The target is the endoribonuclease YbeY from Chromohalobacter salexigens.

Target sequence: MTPDIDRQVALETATELLPTQADLEAWVGAVLARHPDTDRHELSVRFVTADESQALNRDYRGKDKPTNVLSFPFEAPPGLPLALLGDLAICHAVVVDEAAEQGKPLAHHYAHMVIHGTLHLLGYDHIDDREAEEMEALERELLAHFAIGDPYAE

Starting binder sequence: MIVFEFKGYLFTMRIFKSKKSKDLYVVVRFPKKLYDDDDDDDDDDDEDIEEELEEILEYAREVTEEYISEYYNNGDEEEIHFYVQKLQQ

Predicted structure:
Amino acid sequence: MTPDIDRQVALETATELLPTQADLEAWVGAVLARHPDTDRHELSVRFVTADESQALNRDYRGKDKPTNVLSFPFEAPPGLPLALLGDLAICHAVVVDEAAEQGKPLAHHYAHMVIHGTLHLLGYDHIDDREAEEMEALERELLAHFAIGDPYAE
Amino acid sequence: MIVFEFKGYLFTMRIFKSKKSKDLYVVVRFPKKLYDDDDDDDDDDDEDIEEELEEILEYAREVTEEYISEYYNNGDEEEIHFYVQKLQQ
């Protein structure tokens, strides 16, 4: 099933390094291929400034700083069959800084952020060690499909 | 995703149609800060929050109607149903 992604660019500069529509479709599509029992295939991916990321993180998570990815799961109202997964807000500046700090290609870090965020929209979490191990193992498998190394190594 | 600011808070919302209905449905995500920002040992604070919720949803309706007028040509009225989602984290 091909994901239906609304790619939103809420940035004025440095937009040439963002994932393309095709990148997002490939990464989200790989996640959905591992979840064939869901019909939820619609989401938005919004690339935001550090200021917007900080405001969202503060207001929704109580952390007054920008962050790499925020996931906004969609919970269907009772009785409504929906194809919506939810939304991701990705802070380009934070992703760039993290890729540089970790010595990895920006495209590889973006793939991880999008896959990670999409798994959260599907209900994966890392509250306890068992859930974290399951989520991270799946992330490794999905990234390996794109020839991207284990983000949790070292 | 539609992002709007009202009374110093950021809200997100999503507009969609059901496959079974011509009506529009809007889910407004309320930020956790709206409910946890104050120390709410005081009963009066709880009543103020409910009045703010009504104002917030009225504003969300205005944002929705402006958005709809840009994307939908209305010969007939569609009902708009609003739901609130509070994020768990």
């Amino acid at each position: 099933m091909t994901p239906d992604i609304d790619r939103q660019v809420a940035l004025e500069t440095a937009t040439e390094l963002l994932p393309t529509q095709a990148d997002l479709e490939a990464w989200v599509g790989a996640v959905l291929a591992r979840h064939p029992d869901t019909d939820r295939h619609e989401l938005s991916v919004r690339f935001v400034t550090a200021d917007e990321s900080q405001a969202l993180n503060r207001d929704y998570r109580g952390k007054d700083k920008p962050t790499n990815v925020l996931s906004f799961p969609f919970e269907a109202p009772p009785g409504l069959p929906l194809a919506l997964l939810g939304d991701l807000a990705i802070c380009h500046a934070v992703v760039v800084d993290e890729a540089a700090e970790q010595g990895k290609p920006l495209a590889h870090h973006y793939a991880h952020m999008v896959i990670h965020g999409t798994l959260h929209l599907l209900g994966y979490d890392h509250i306890d060690d068992r859930e974290a191990e399951e989520m991270e193992a799946l992330e490794r498998e999905l990234l390996a499909h794109f020839a991207i190394g284990d983000p949790y190594a070292e | 995703m539609i992002v709007f600011e009202f009374k110093g808070y950021l809200f997100t919302m999503r507009i969609f149609k059901s496959k079974k209905s011509k009506d529009l449905y809007v889910v407004v995500r309320f930020p956790k800060k709206l409910y946890d920002d104050d120390d709410d040992d005081d009963d009066d604070d709880d009543e103020d929050i409910e009045e703010e919720l009504e104002e917030i949803l009225e504003y969300a309706r205005e944002v929705t109607e402006e958005y709809i007028s840009e994307y939908y040509n209305n010969g007939d009225e569609e009902e708009i149903h609003f739901y609130v989602q509070k994020l768990q984290q």

All structures and outcomes here are computed, and none has been checked by experiment.

The binder's first residue, M1, lies against target R46 and D87 and makes a backbone hydrogen bond to target Q8. What does M1Q do?

Prediction: Affinity decreases relative to the starting design, and the variant has no reliable placement on the target. Glutamine could offer the same backbone bond, so the loss probably comes from replacing methionine's flexible, nonpolar side chain with a polar one.

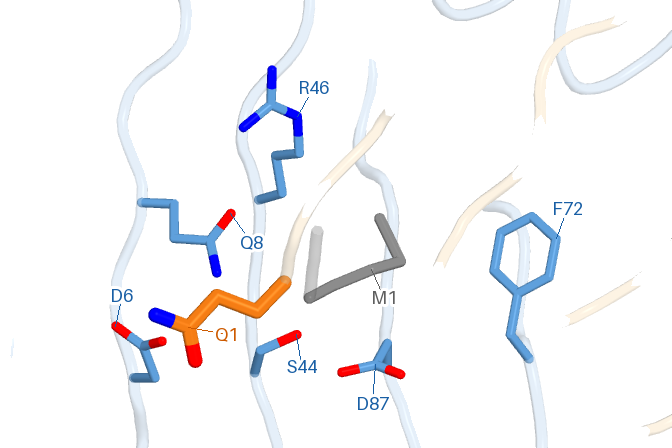
M1Q near target Q8, R46 and D87, with the old side chain in gray, the new one in orange and target residues in blue. Throughout, dashed lines are the polar contacts of just the one model drawn; a bond that most other predictions lack is treated as absent in the text.

In the binder's second strand, F16 rests on target F74, P77 and L82. How does F16V fare?

Prediction: The substitution is neutral and is not kept. Valine touches target L82 and L84, while binder K19 gains a salt bridge to target D39 and binder K20 reaches target P81. This nonpolar patch does not seem to require an aromatic ring at position 16.

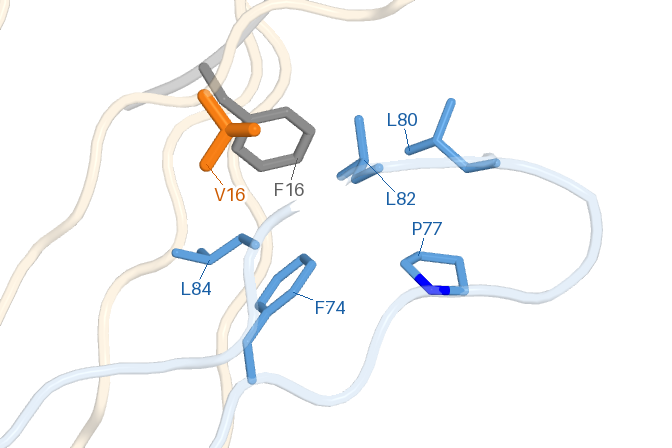
F16V with target F74, P77, L82 and L84.

Binder Y83, in the fourth strand, leans on target P77. What happens with Y83I?

Prediction: Affinity is essentially unchanged, so the starting design stays. Isoleucine keeps the contact with P77 and adds target F74, but binder Q85 loses its hold on target E75. Branched carbon appears to serve as well as a ring against the proline, or the gains and losses may cancel.

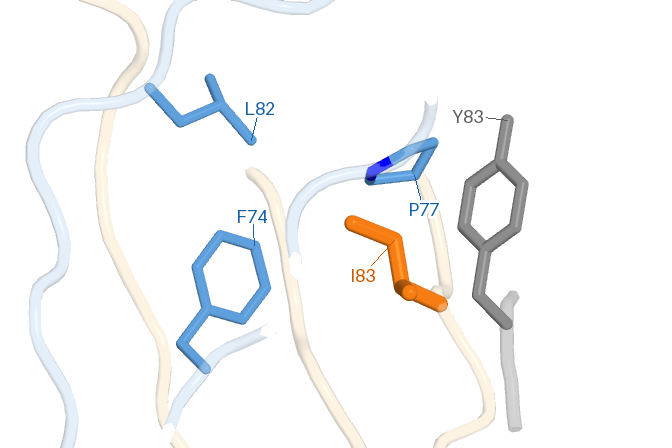
Y83I beside target F74, P77 and L82.

In the binder's C-terminal loop, L87 contacts the rings of target Y60 and F72. What is the effect of L87Y?

Prediction: Affinity increases, and this variant becomes the best design so far. Tyrosine retains both contacts, extends to target R61 and hydrogen-bonds to the backbone of target S71. A ring with a polar tip plausibly suits a site where aromatic side chains lie next to an available backbone group.

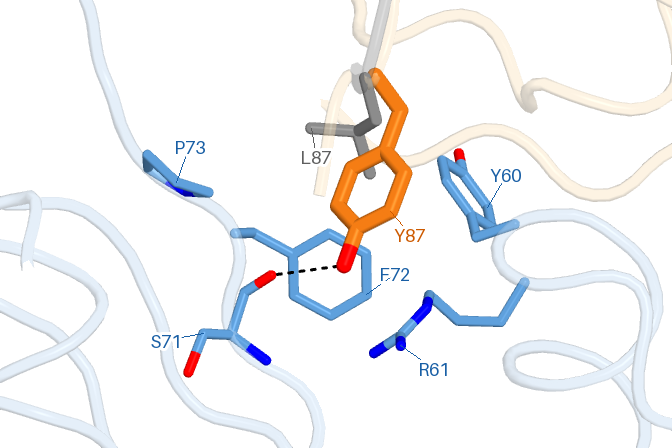
L87Y among target Y60, R61, S71 and F72.

In the binder's third strand, Y25 touches target L80, and V27 touches target F74 and P77. What comes of Y25S/V27W?

Prediction: The pair is neutral against the L87Y design and is set aside. Serine makes no lasting contact, while tryptophan covers F74, P77 and L80. Binder Y83 loses its contacts with the latter two. The large ring may simply take over surface that its neighbours used to cover.

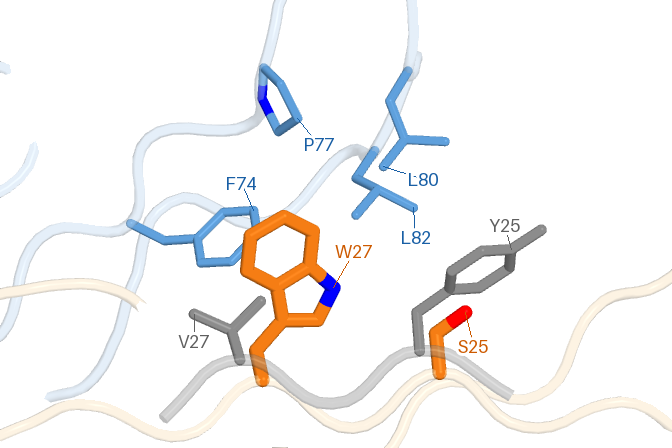
Y25S/V27W with target F74, P77, L80 and L82.

Binder R14, in the second strand, lies along target L84 and D87 and forms a salt bridge with the aspartate. Binder Q89, the last residue, touches target P73. How does R14Q/Q89M compare?

Prediction: Affinity holds about level, and neither substitution is kept. Q14 still touches L84 but loses the salt bridge, and M89 adds target H120 to its P73 contact. Either the bridge contributes little or methionine compensates for it.

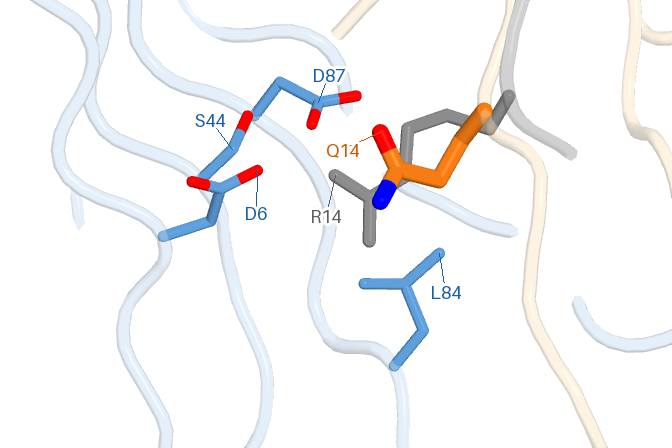
R14Q near target S44, L84 and D87.

Binder Y9, in the second strand, grazes target D59. Binder Y87 contacts target Y60, R61 and F72 and bonds to the backbone of target S71. What does Y9M/Y87W do?

Prediction: There is no appreciable change, and both tyrosines stay. M9 remains marginal, W87 only brushes Y60, and binder Q85 regains a hydrogen bond to the backbone of target P73. The contacts do not explain why losing so much at position 87 costs so little, and they caution against treating the S71 bond as essential.

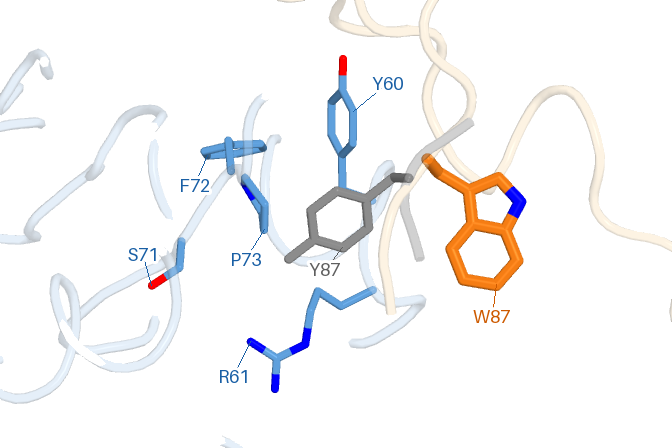
Y87W with target Y60, R61, S71 and F72.

In the best design so far, binder F16 sits among target F74, L82 and L84. What follows from F16Y?

Prediction: Affinity decreases sharply, and no trustworthy bound arrangement emerges. The only addition is a hydroxyl group, which may crowd the site or be buried without a hydrogen-bonding partner. Since valine was tolerated, the patch seems to accept a smaller side chain more readily than a longer, polar-tipped one.

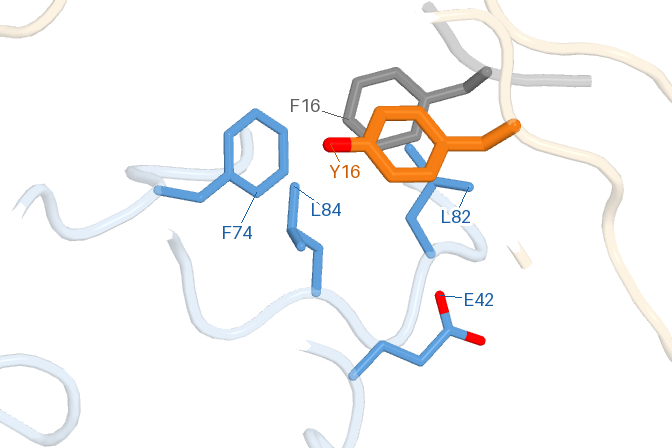
F16Y beside target F74, L82 and L84.

K32, in the loop after the binder's third strand, touches target Y60 and makes a backbone-to-backbone hydrogen bond with target D59. How does K32E fare?

Prediction: The substitution is deleterious. Glutamate keeps the backbone bond but loses Y60, and neighbouring binder K33 loses its own backbone bond to D59. A negative charge so near the aspartate probably loosens the loop's fit.

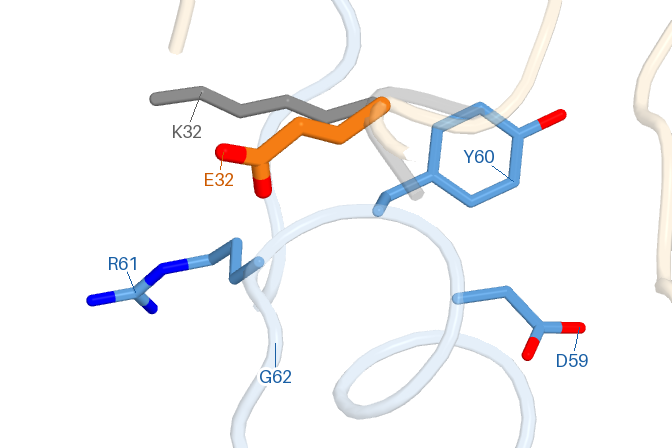
K32E near target D59, Y60 and R61.

Binder F11, in the second strand, has only a glancing contact with target Y60. Binder K33 forms a salt bridge and a backbone hydrogen bond with target D59, close to the like charge of target R58. What happens with F11N/K33R?

Prediction: A large drop in affinity follows, with no dependable model of the complex. Asparagine may weaken the binder's own nonpolar core, or the bulkier arginine may sit poorly beside R58. This variant cannot separate the two possibilities.

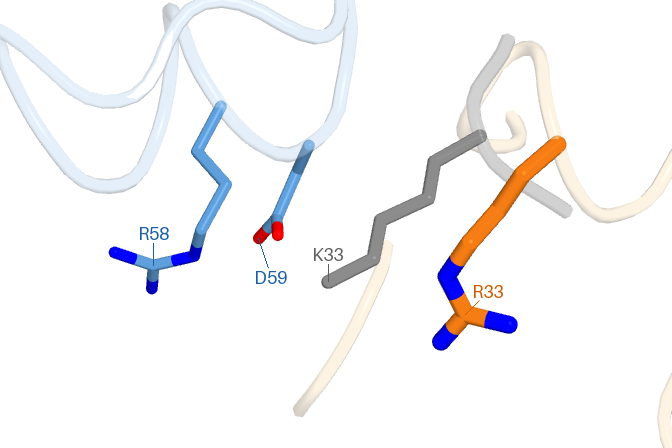
K33R with target R58 and D59.

Binder R29, in the third strand, forms a salt bridge with target D87, lies against target F72 and bonds to its backbone. Its own backbone bonds to target Y60. Binder Q88, near the C-terminus, has no persistent contact. What is the effect of R29V/Q88S?

Prediction: The pair is beneficial and joins L87Y in the best design so far. Of arginine's interactions, V29 keeps only the backbone bond to Y60, and S88 just reaches target E75. Binder F16 gains target L80, and binder Q85 bonds to the backbone of target P73. Valine favors strands and may spare the cost of confining a long, charged side chain, though neither substitution is tested alone.

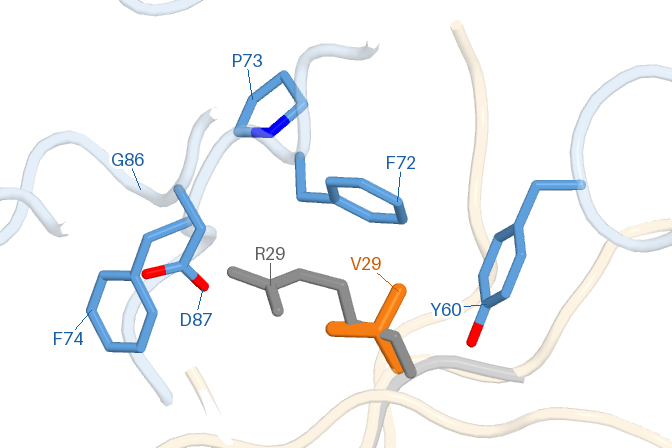
R29V near target Y60, F72 and D87.

Binder V3, in the first strand, rests against target R46, while binder P31, in a loop, lies on target D59 and Y60. What comes of V3K/P31D?

Prediction: Affinity falls steeply, and the binder docks differently. K3 now forms a salt bridge with D59, and D31 hardly reaches Y60. In the earlier arrangement, lysine would face positive R46 and aspartate would face negative D59, so either repulsion could drive the shift. The new salt bridge does not make up for it.

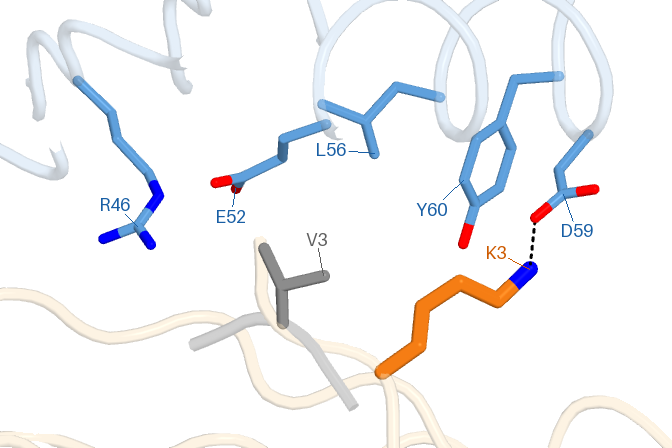
V3K with target R46, L56, D59 and Y60.

S18, in the loop after the binder's second strand, makes no consistent contact with the target. What does S18L do?

Prediction: The substitution is strongly deleterious and leaves the binder's position uncertain. No lost contact accounts for this. The loop may need a small or polar residue to hold its shape.

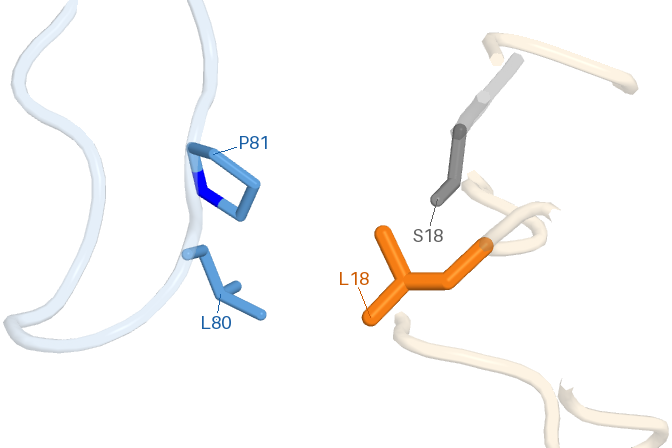
S18L near target L80 and P81.

Binder P31 contacts target D59 and Y60, and binder Y83 contacts target P77. How does P31E/Y83Q compare?

Prediction: Affinity decreases greatly, and no convincing docked structure is found. As in V3K/P31D, an acid replaces a rigid proline beside D59. That shared feature casts suspicion on position 31, although glutamine may also cover P77 poorly.

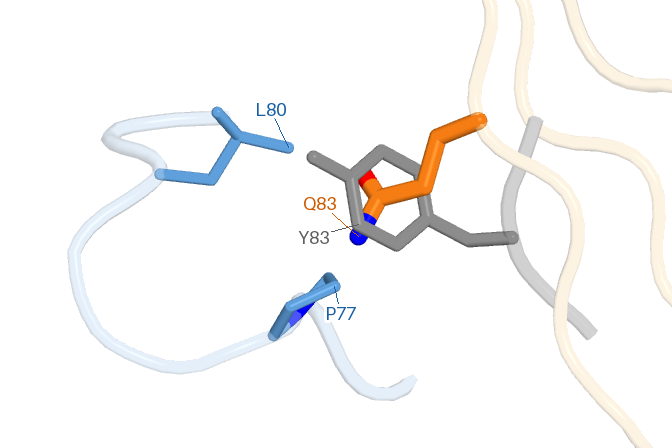
Y83Q beside target P77 and L80.

In the binder's second strand, Y9 skims target D59. Binder L10 nestles against A55 and L56 on a target helix and makes backbone hydrogen bonds to target D59 and Y60. What happens with Y9D/L10R?

Prediction: The pair is highly deleterious, with no well-defined binding mode. Arginine would bring a charge onto a nonpolar surface, and aspartate, a poor strand former, would sit near acidic D59. Either could disrupt this stretch of backbone bonding.

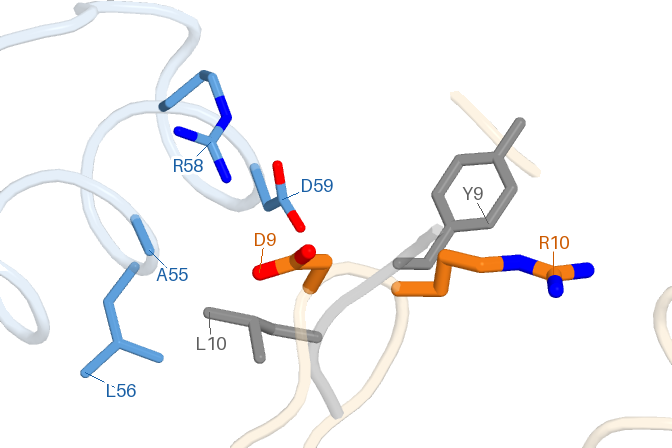
Y9D/L10R laid onto the earlier design's pose, with target A55, L56, R58 and D59.

Binder F16 now contacts target F74 and L80, and binder Y83 still touches target P77. What is the effect of F16A/Y83R?

Prediction: Affinity increases, and both substitutions are carried into the best design so far. A16 only brushes target L82 and L84, while R83 spans P77 and L80. Binder K19 gains a salt bridge to target D39, plus packing and a backbone-to-backbone bond with target P81. Removing the ring may let the K19 loop settle closer. However, F16V and Y83I each produced that salt bridge with no predicted benefit, so it is unlikely to be the whole explanation, and neither substitution can take sole credit.

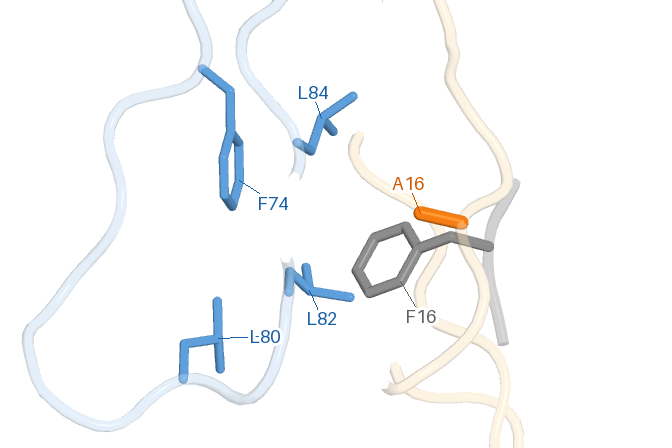
F16A with target F74, L80, L82 and L84.

Binder R83 lies across target P77 and L80. How does R83K fare?

Prediction: The exchange is neutral, so arginine stays. Lysine makes only faint contact with L80, and binder L10 gains a contact with target D59. Arginine's particular packing seems dispensable, in keeping with the earlier tolerance of isoleucine here.

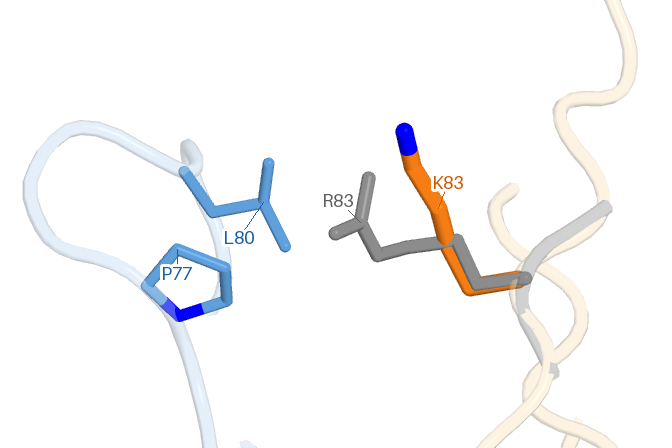
R83K beside target P77 and L80.

Binder T12, in the second strand, packs against target Y60 and F72 and makes a backbone hydrogen bond to Y60. Binder K20, in a loop, touches target P81. What comes of T12D/K20A?

Prediction: Affinity decreases substantially. D12 keeps the backbone bond and the F72 contact, but loses its packing against Y60 and brings a negative charge close to target D87. A20 scarcely reaches P81. Repulsion at position 12 is a likely cause, though shortening the lysine may contribute.

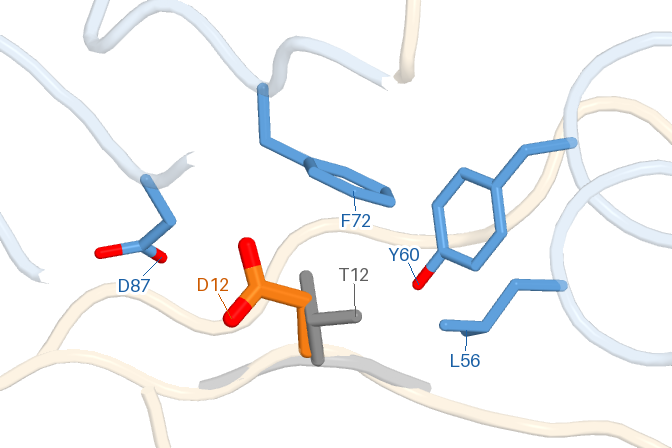
T12D among target L56, Y60, F72 and D87.

The best design overall carries F16A/R29V/Y83R/L87Y/Q88S. It has a confidently modelled interface and much higher predicted affinity than the starting design.

Final binder sequence: MIVFEFKGYLFTMRIAKSKKSKDLYVVVVFPKKLYDDDDDDDDDDDEDIEEELEEILEYAREVTEEYISEYYNNGDEEEIHFRVQKYSQ

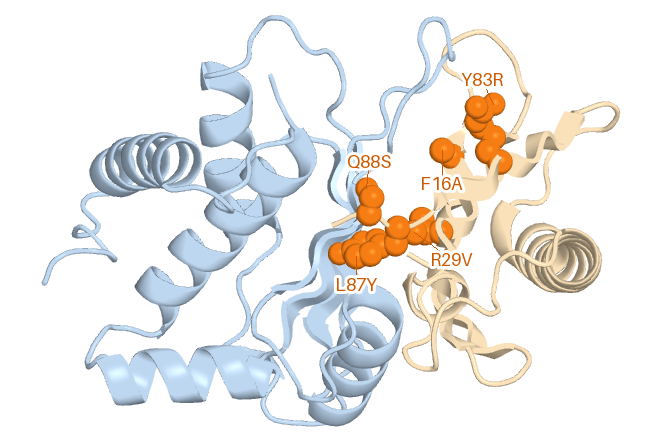
The final complex, with the target in pale blue, the binder in pale orange and the side chains that differ from the start as orange spheres.

The predictions favor a binder that grips target D59 and Y60 through backbone hydrogen bonds from positions 10, 12, 29, 32 and 33. Around these bonds they favor nonpolar L10 against target A55 and L56, uncharged T12 and an aromatic residue such as Y87 against target Y60 and F72, and P31 followed by lysines beside target D59. Near target R46, they favor keeping the nonpolar binder residues M1 and V3.

Along the target stretch from F74 to L84, the predictions favor a small nonpolar residue at binder position 16 paired with arginine or lysine at 83. In that setting, binder K19 reaches target D39 and P81, and binder Y25 and V27 cover nearby nonpolar surface. Individual salt bridges to target D87 appear optional: the design improves with R29V/Q88S and tolerates R14Q/Q89M.

The predictions disfavor acidic residues near target D59 or D87, a polar replacement for binder M1, tyrosine at binder position 16 and leucine at 18. Positive charges at binder positions 3 and 10, and the F11N/K33R combination, are also best avoided, though the evidence against them comes only from paired substitutions.